User: An aspartate in a target loop, flanked by a tyrosine, an arginine and a lysine from the binder, marks this site on the regulatory protein MarR of Gemmatirosa kalamazoonensis.

Target: MRDPSGRPRGRAAASAATLDALRRIVRALRLANSGVEKSTGLSAAQLFVLEQVAAAPGASLSELAQRTLTDRTSVAAVVDRLASRGLVERRRSDVDRRRVEILPTESGRGTLEHAPHPPTRRVLMALETLDDRQLQRLAVSLTRLVRSMGLSDEPSVMLFEEDGASHDATHADAEGAAD

Starting minibinder: SDIAVAVVATILAFMIDAIYDEALRNGGFGRRERRRLRRKARRMHRVLDRALRDPSGATPRSLFRRLRRIARSN

Computed backbone of the complex, before any changes:
Amino acid sequence: MRDPSGRPRGRAAASAATLDALRRIVRALRLANSGVEKSTGLSAAQLFVLEQVAAAPGASLSELAQRTLTDRTSVAAVVDRLASRGLVERRRSDVDRRRVEILPTESGRGTLEHAPHPPTRRVLMALETLDDRQLQRLAVSLTRLVRSMGLSDEPSVMLFEEDGASHDATHADAEGAAD
Amino acid sequence: SDIAVAVVATILAFMIDAIYDEALRNGGFGRRERRRLRRKARRMHRVLDRALRDPSGATPRSLFRRLRRIARSN
């Protein structure tokens, strides 16, 4: 597209290319997330945790929480969902009866074999294709864009958020509760 | 190392958000427990947001340590 105003044509082309890339990324993430749920019946969180269970069969809830850097209660809720669907099972350790081991079932392994990568994993895999300089420049540019849109003060609530309890964010944390 | 911190913080934000959102939406928790989980998620977001704004002030190891401490808290 030509720019009759005399502004550099490279700027207009770069803007158009950036918007096109953003639209494609957003669409791909929305379609992949929808496709994962449609083909597997699992949310992104359920698929992440199932992958961790399969990668470390016999891990405890505490160990899974450490691997995901979340708390035991939140991981347990996801494991409960997976167990109710028959994708994982719990077993008490023969060595320490207080230890509950989480194992994938054959159905859980089968689901992983046929599942597309979760949307967040696809983003991570794509970022790994960039060298350090490319990645740094991307991070700086995206951070500046987010700030320019007035989004820097928003929580980092991701694309996977839906209407519900997570929208109950309150002013309590905004009142300066540091850590 | 600034790049490593930014990448790690972004990855952790995605994963942590997915798990906490699932737990809050479908975990069957009462009002008190949901409030506790939201506070933890917000605290983790603040740690990650600070690291993204100033990557030179953090290392991946320090991020893991701070997030793990929050995760283990009541």
């Amino acid at each position: 597209m030509r720019d009759p105003s005399g502004r550099p044509r490279g700027r207009a082309a770069a803007s158009a290319a950036t918007l096109d890339a953003l639209r494609r990324i957003v669409r791909a993430l929305r379609l992949a997330n929808s496709g994962v749920e449609k083909s597997t019946g699992l949310s992104a969180a359920q698929l992440f945790v199932l992958e961790q269970v399969a990668a470390a069969p016999g891990a405890s809830l505490s160990e899974l929480a450490q691997r995901t850097l979340t708390d035991r209660t939140s991981v347990a809720a996801v494991v409960d969902r997976l167990a109710s669907r028959g994708l994982v099972e719990r077993r008490r350790s023969d060595v320490d009866r207080r230890r509950v081991e989480i194992l994938p079932t054959e159905s859980g392994r089968g689901t992983l074999e046929h599942a597309p990568h979760p949307p967040t994993r696809r983003v991570l895999m794509a970022l790994e294709t960039l060298d350090d300089r490319q990645l740094q420049r991307l991070a700086v540019s995206l951070t500046r864009l987010v700030r320019s849109m007035g989004l820097s003060d928003e929580p980092s609530v991701m694309l996977f958020e839906e209407d519900g309890a997570s929208h109950d964010a309150t002013h309590a944390d905004a009142e300066g509760a540091a850590d | 190392s600034d790049i490593a911190v930014a990448v790690v913080a972004t990855i952790l934000a995605f994963m942590i958000d997915a798990i906490y959102d699932e737990a809050l939406r479908n975990g069957g928790f009462g009002r008190r427990e949901r409030r506790r989980l939201r506070r933890k998620a917000r605290r983790m977001h603040r740690v990650l947001d600070r690291a993204l704004r100033d990557p030179s002030g953090a290392t991946p190891r320090s991020l893991f340590r701070r997030l793990r401490r929050i995760a283990r808290s009541n």

Model: That is target Asp71, met by binder Tyr20, Arg36 and Lys40. All structures and binding changes here are computed predictions, not observations.

User: The first candidate puts lysine in place of binder Arg38, methionine for Lys40, lysine for Arg43 and asparagine for Arg46. Lys40 salt-bridges target Asp71; Arg38 grazes target Asp168.

Model: It is less likely to bind, by the model, and has no reliable pose. Losing the salt bridge may contribute.

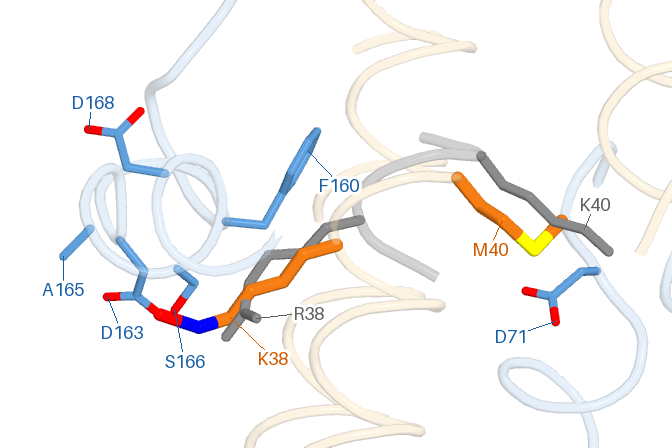
Lysine for Arg38 and methionine for Lys40 near target Asp71 and Asp168, with old side chains gray, new ones orange and target residues blue. Only one of the repeated predictions is pictured each time, with dashes for its possible hydrogen bonds; some don't hold up in repeat predictions, and the text doesn't count them.

User: What about valine in place of Ile3, arginine for Tyr20, leucine for Glu33 and lysine for Arg53? Their respective target contacts include Leu135, Asp71, Thr73 (faintly) and Asp153.

Model: This is predicted to diminish binding. Placement is uncertain, and no single substitution can be blamed.

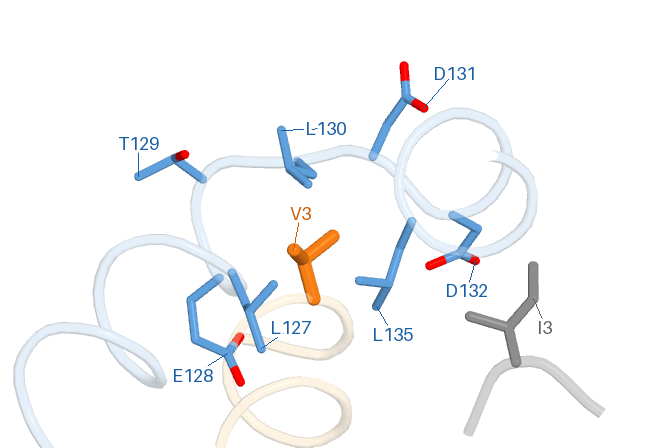
Valine for Ile3, overlaid on the earlier pose near target Leu135.

User: And arginine in place of Leu24, histidine for Arg34 and isoleucine for Leu37? Only Leu37 reaches the target, brushing Asp71 and Ser74.

Model: The modelled interface deteriorates, leaving no dependable pose. Those sparse contacts don't explain why.

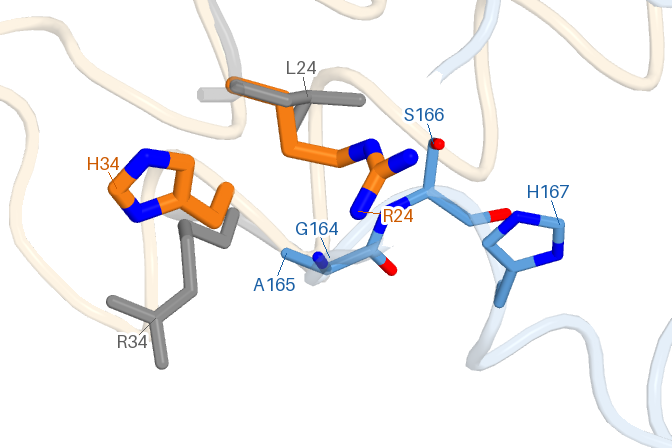
Arginine for Leu24 and histidine for Arg34, overlaid on the earlier pose near target Ser166 and His167.

User: Phenylalanine in place of Tyr20, glutamate for Arg43 and phenylalanine for Arg72? Tyr20 hydrogen-bonds to target Asp71; Arg72 skims target Gln66.

Model: Binding is less likely, by the model, with the pose unresolved. The missing tyrosine hydroxyl could matter.

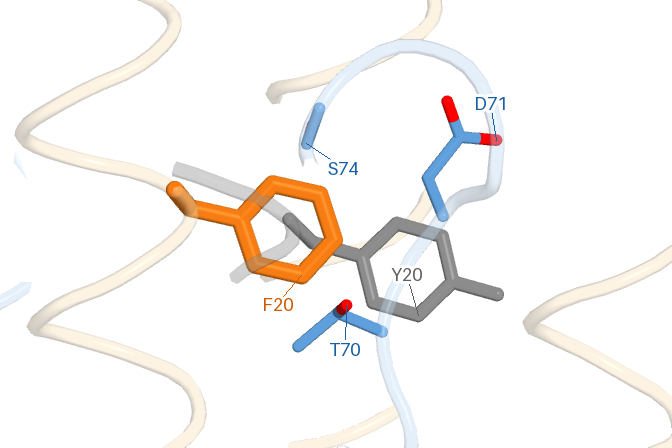
Phenylalanine for Tyr20 beside target Thr70, Asp71 and Ser74.

User: Glutamate alone in place of Phe64, which rests against target Leu69 from the third helix?

Model: The modelled interface improves, making this the current lead. Glutamate still meets Leu69; perhaps its carbon stem suffices while its charge suits the arginine-rich helix.

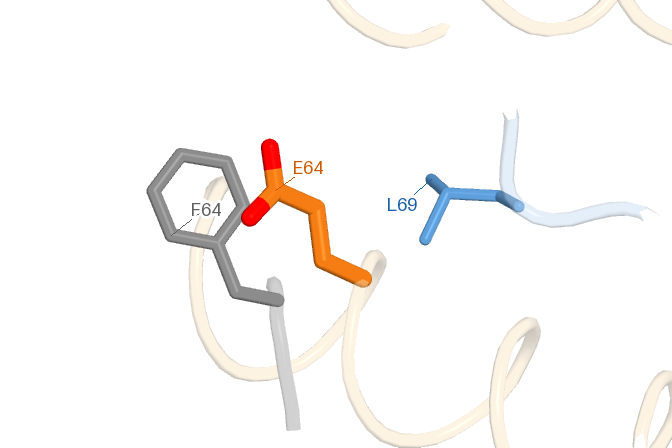
Glutamate for Phe64 beside target Leu69.

User: Next, isoleucine in place of Leu12, glutamine for Phe14 and phenylalanine for Tyr20? Their target partners include Leu69, Ala44 (faintly) and Asp71, respectively.

Model: Predicted binding diminishes. Ile12 keeps Leu69 and Gln14 reaches target Thr120. Phe20 still packs but loses the hydrogen bond to Asp71's backbone, a plausible cost despite new polar contacts elsewhere.

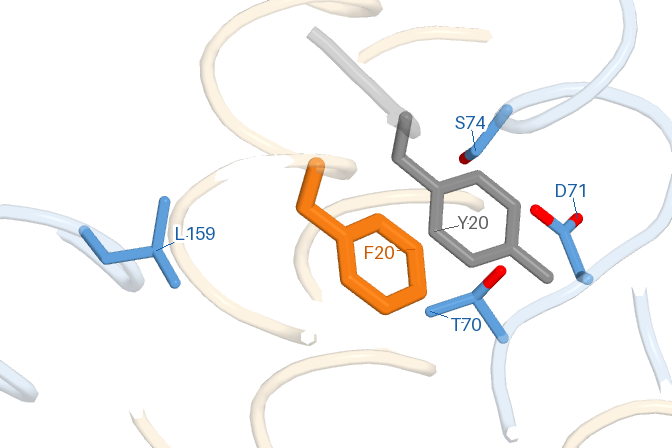
Phenylalanine for Tyr20 among target Thr70, Asp71 and Ser74.

User: Glutamine in place of both Ile11 and Met15? These first-helix residues contact target Leu124 and Phe48, respectively.

Model: The pair is predicted to boost binding and joins the current lead. Both contacts persist, suggesting glutamine preserves packing while tolerating water better.

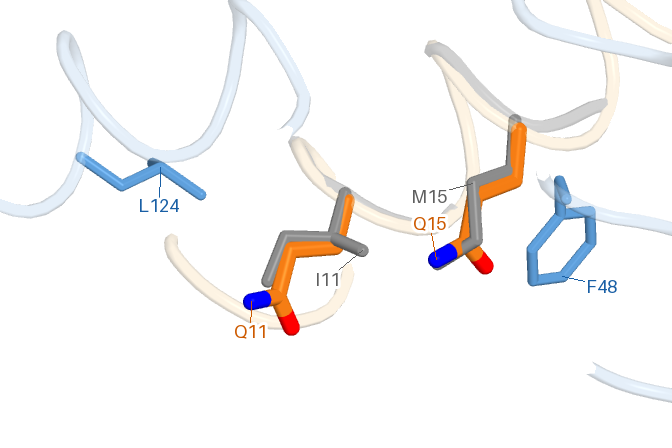
Glutamines for Ile11 and Met15 near target Leu124 and Phe48, with the old binder overlaid on the new pose.

User: Serine in place of His45, which grazes target Ser156, and isoleucine for Leu67, which lies against target Leu69?

Model: The modelled interface deteriorates sharply. Ser45 skims target Val157 and Leu159, while Ile67 hardly reaches Leu69. Branching nearer the backbone may spoil that packing.

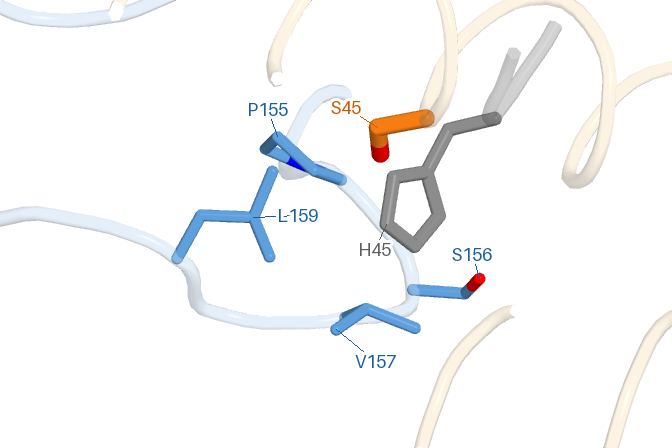
Serine for His45 near target Ser156, Val157 and Leu159.

User: Methionine in place of Arg38, arginine for Lys40, aspartate for Glu64 and lysine for Arg72? Arg38 now salt-bridges target Asp163; Lys40 and Glu64 meet target Asp71 and Leu69.

Model: This candidate is far less likely to bind, by the model, and finds no convincing pose. A lost charge pair or shorter reach toward Leu69 might contribute.

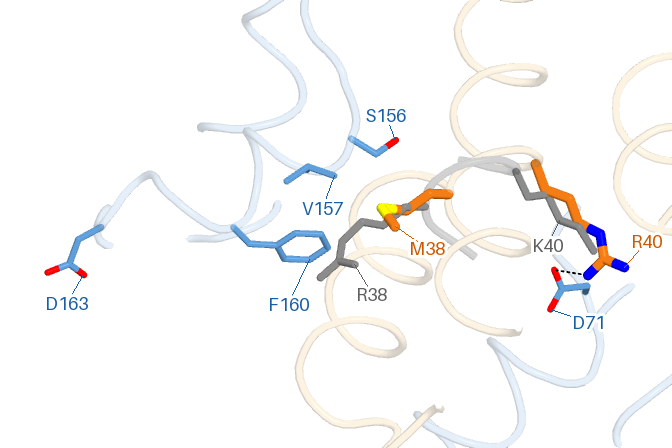
Methionine for Arg38 and arginine for Lys40 near target Asp71 and Asp163.

User: Isoleucine in place of Gln11, proline for Gln15 and leucine for Ile19? The glutamines meet target Leu124 and Phe48; Ile19 nestles among target Phe48, Val49, Thr68, Thr70 and Ser74.

Model: Predicted binding diminishes greatly. The pose shifts: Ile11 meets target Leu159, Leu19 trades Val49 and Ser74 for Val78, and binder Phe14 leaves target Thr120. Proline retains Phe48 but probably distorts the first helix.

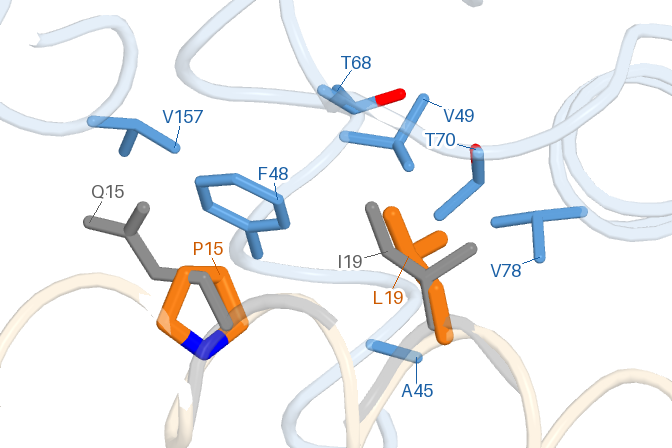
Leucine for Ile19 and proline for Gln15 near target Phe48 and Val78, with the old binder overlaid on the new pose.

User: Serine in place of Ala18, threonine for Ile19 and glutamate for Asp49? Beside Ile19's pocket, Ala18 touches target Ala45; elsewhere, Asp49 brushes target Ser156.

Model: The modelled interface deteriorates severely, with no settled pose. Hydroxyl groups may be unwelcome in this largely nonpolar patch.

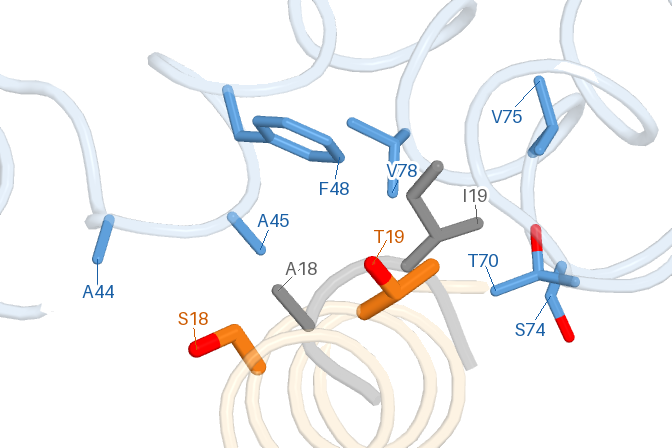
Threonine for Ile19 and serine for Ala18 near target Ala45, Phe48 and Thr70.

User: Serine in place of Asp17, currently against target Val157 and Leu159?

Model: Binding becomes more likely, by the model, so this is the current lead. Serine only grazes target Met158; removing a charge beside hydrophobic residues may be the benefit.

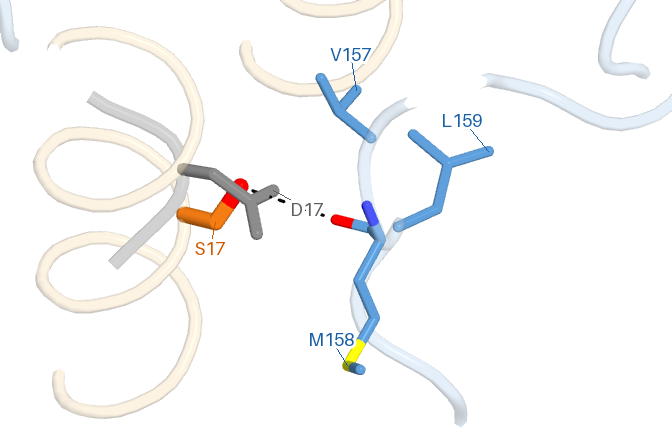
Serine for Asp17 beside target Val157, Met158 and Leu159.

User: Asparagine in place of Phe14, which leans on target Thr120?

Model: That alone is predicted to diminish binding greatly. No trustworthy pose remains, suggesting the large nonpolar ring helps seat the first helix.

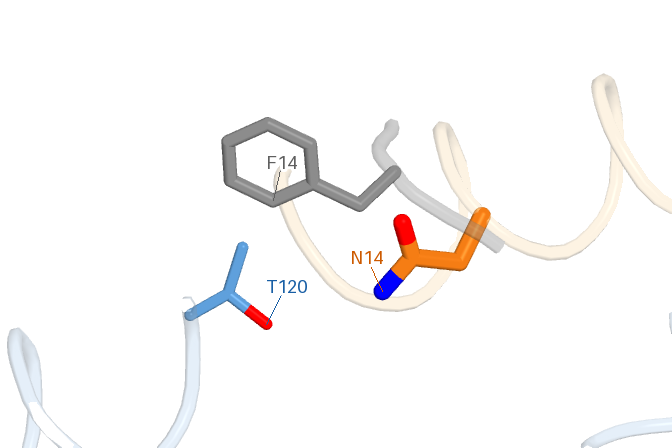
Asparagine for Phe14, overlaid on the earlier pose near target Thr120.

User: Isoleucine in place of Ala18, against target Ala45?

Model: Predicted binding is essentially unchanged, so alanine stays. Isoleucine also reaches target Ala44 and Phe48; there seems to be room, but no reward for filling it.

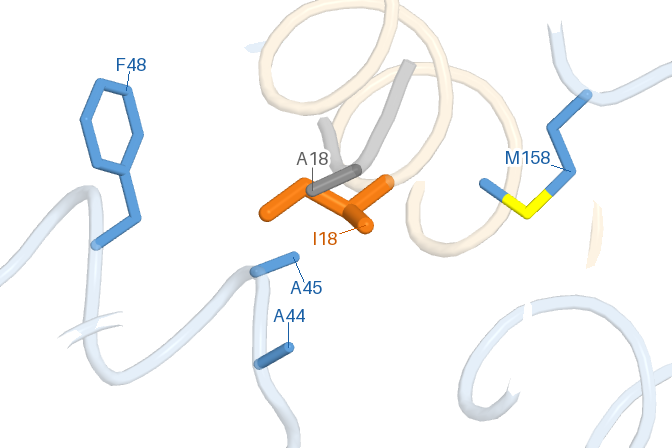
Isoleucine for Ala18 beside target Ala44, Ala45 and Phe48.

User: Arginine in place of Val8, phenylalanine for Thr10 and glutamate for Arg66? Only Thr10 touches the target, lightly, at Leu124.

Model: The modelled interface improves, and all three enter the current lead. Phe10 covers target Thr120, Val123 and Leu124, and binder Phe14 gains target Leu29. Arg8 and Glu66 make no lasting contact, so the ring is the likeliest contributor, though it isn't tested alone.

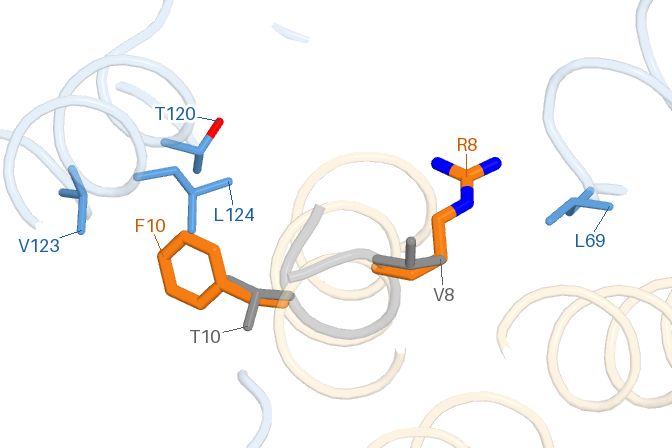
Phenylalanine for Thr10 and arginine for Val8, with target Leu69, Thr120, Val123 and Leu124.

User: Histidine in place of Asn26, serine for Met44, glutamine for His45 and serine for Asn74? Asn26 grazes target Arg81, Met44 skims target Leu69 and Thr70, and His45 presses against target Val157 and Leu159. Asn74 has no steady partner.

Model: Together they are predicted to boost binding and become the current lead. His26 settles against Arg81, Gln45 brushes target Ser156, and neither serine holds a contact. Binder Arg25 gains target Phe160. The new packing may outweigh polar contacts lost elsewhere, including binder Tyr20's bond to the side chain of target Asp71.

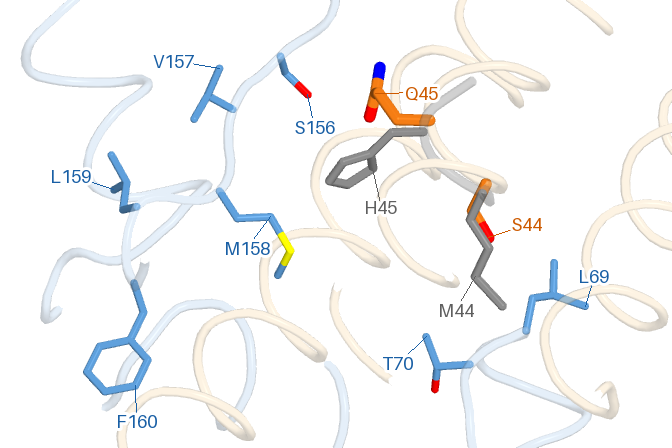
Glutamine for His45 and serine for Met44 near target Leu69, Ser156 and Leu159.

User: Arginine in place of Leu12, which contacts target Leu69?

Model: The modelled interface holds about level, and leucine stays. Arginine keeps Leu69 and hydrogen-bonds to target Arg67's backbone, perhaps only repaying the cost of shedding water.

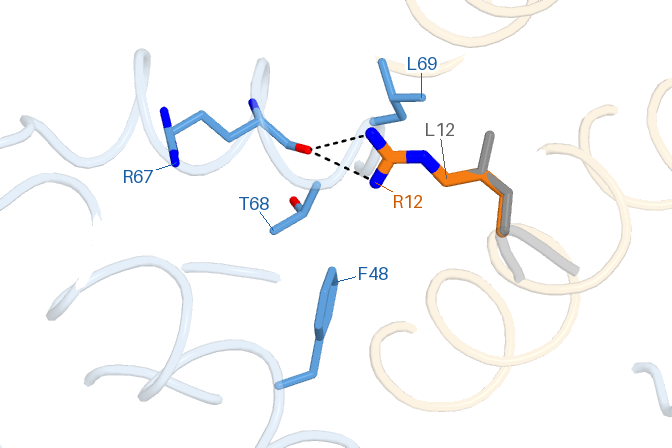
Arginine for Leu12 near target Arg67 and Leu69.

User: Which design comes out best, and what does this target want?

Model: The current lead, which is far more likely to bind than the start, by the model. It carries Arg8, Phe10, Gln11, Gln15, Ser17, His26, Ser44, Gln45, Glu64, Glu66 and Ser74.

Final sequence: SDIAVAVRAFQLAFQISAIYDEALRHGGFGRRERRRLRRKARRSQRVLDRALRDPSGATPRSLERELRRIARSS

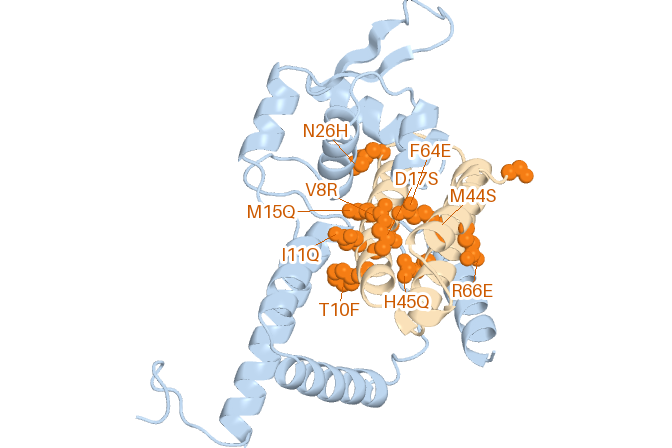
The final complex, with the target pale blue, the binder pale orange and substituted side chains as orange spheres.

The predictions favor a first helix with large nonpolar side chains: Phe10 and Phe14 around target Thr120, and Ile19 between target Phe48 and Thr70. Glutamines suit binder positions 11 and 15, and serine is preferred to aspartate at 17.

Polar contacts frame this core. Binder Tyr20 hydrogen-bonds to target Asp71's backbone, binder Arg36 and Lys40 pair with its charge, and binder Glu22 engages target Ser43, Gln46 and Arg81. From the third helix, Glu64 and Leu67 rest against target Leu69.

The clearest thing to avoid is a small polar residue at binder position 14. On evidence from grouped substitutions only, the predictions also disfavor proline in the first helix, hydroxyl groups at 18 and 19, and replacing Tyr20, Lys40 or Leu67.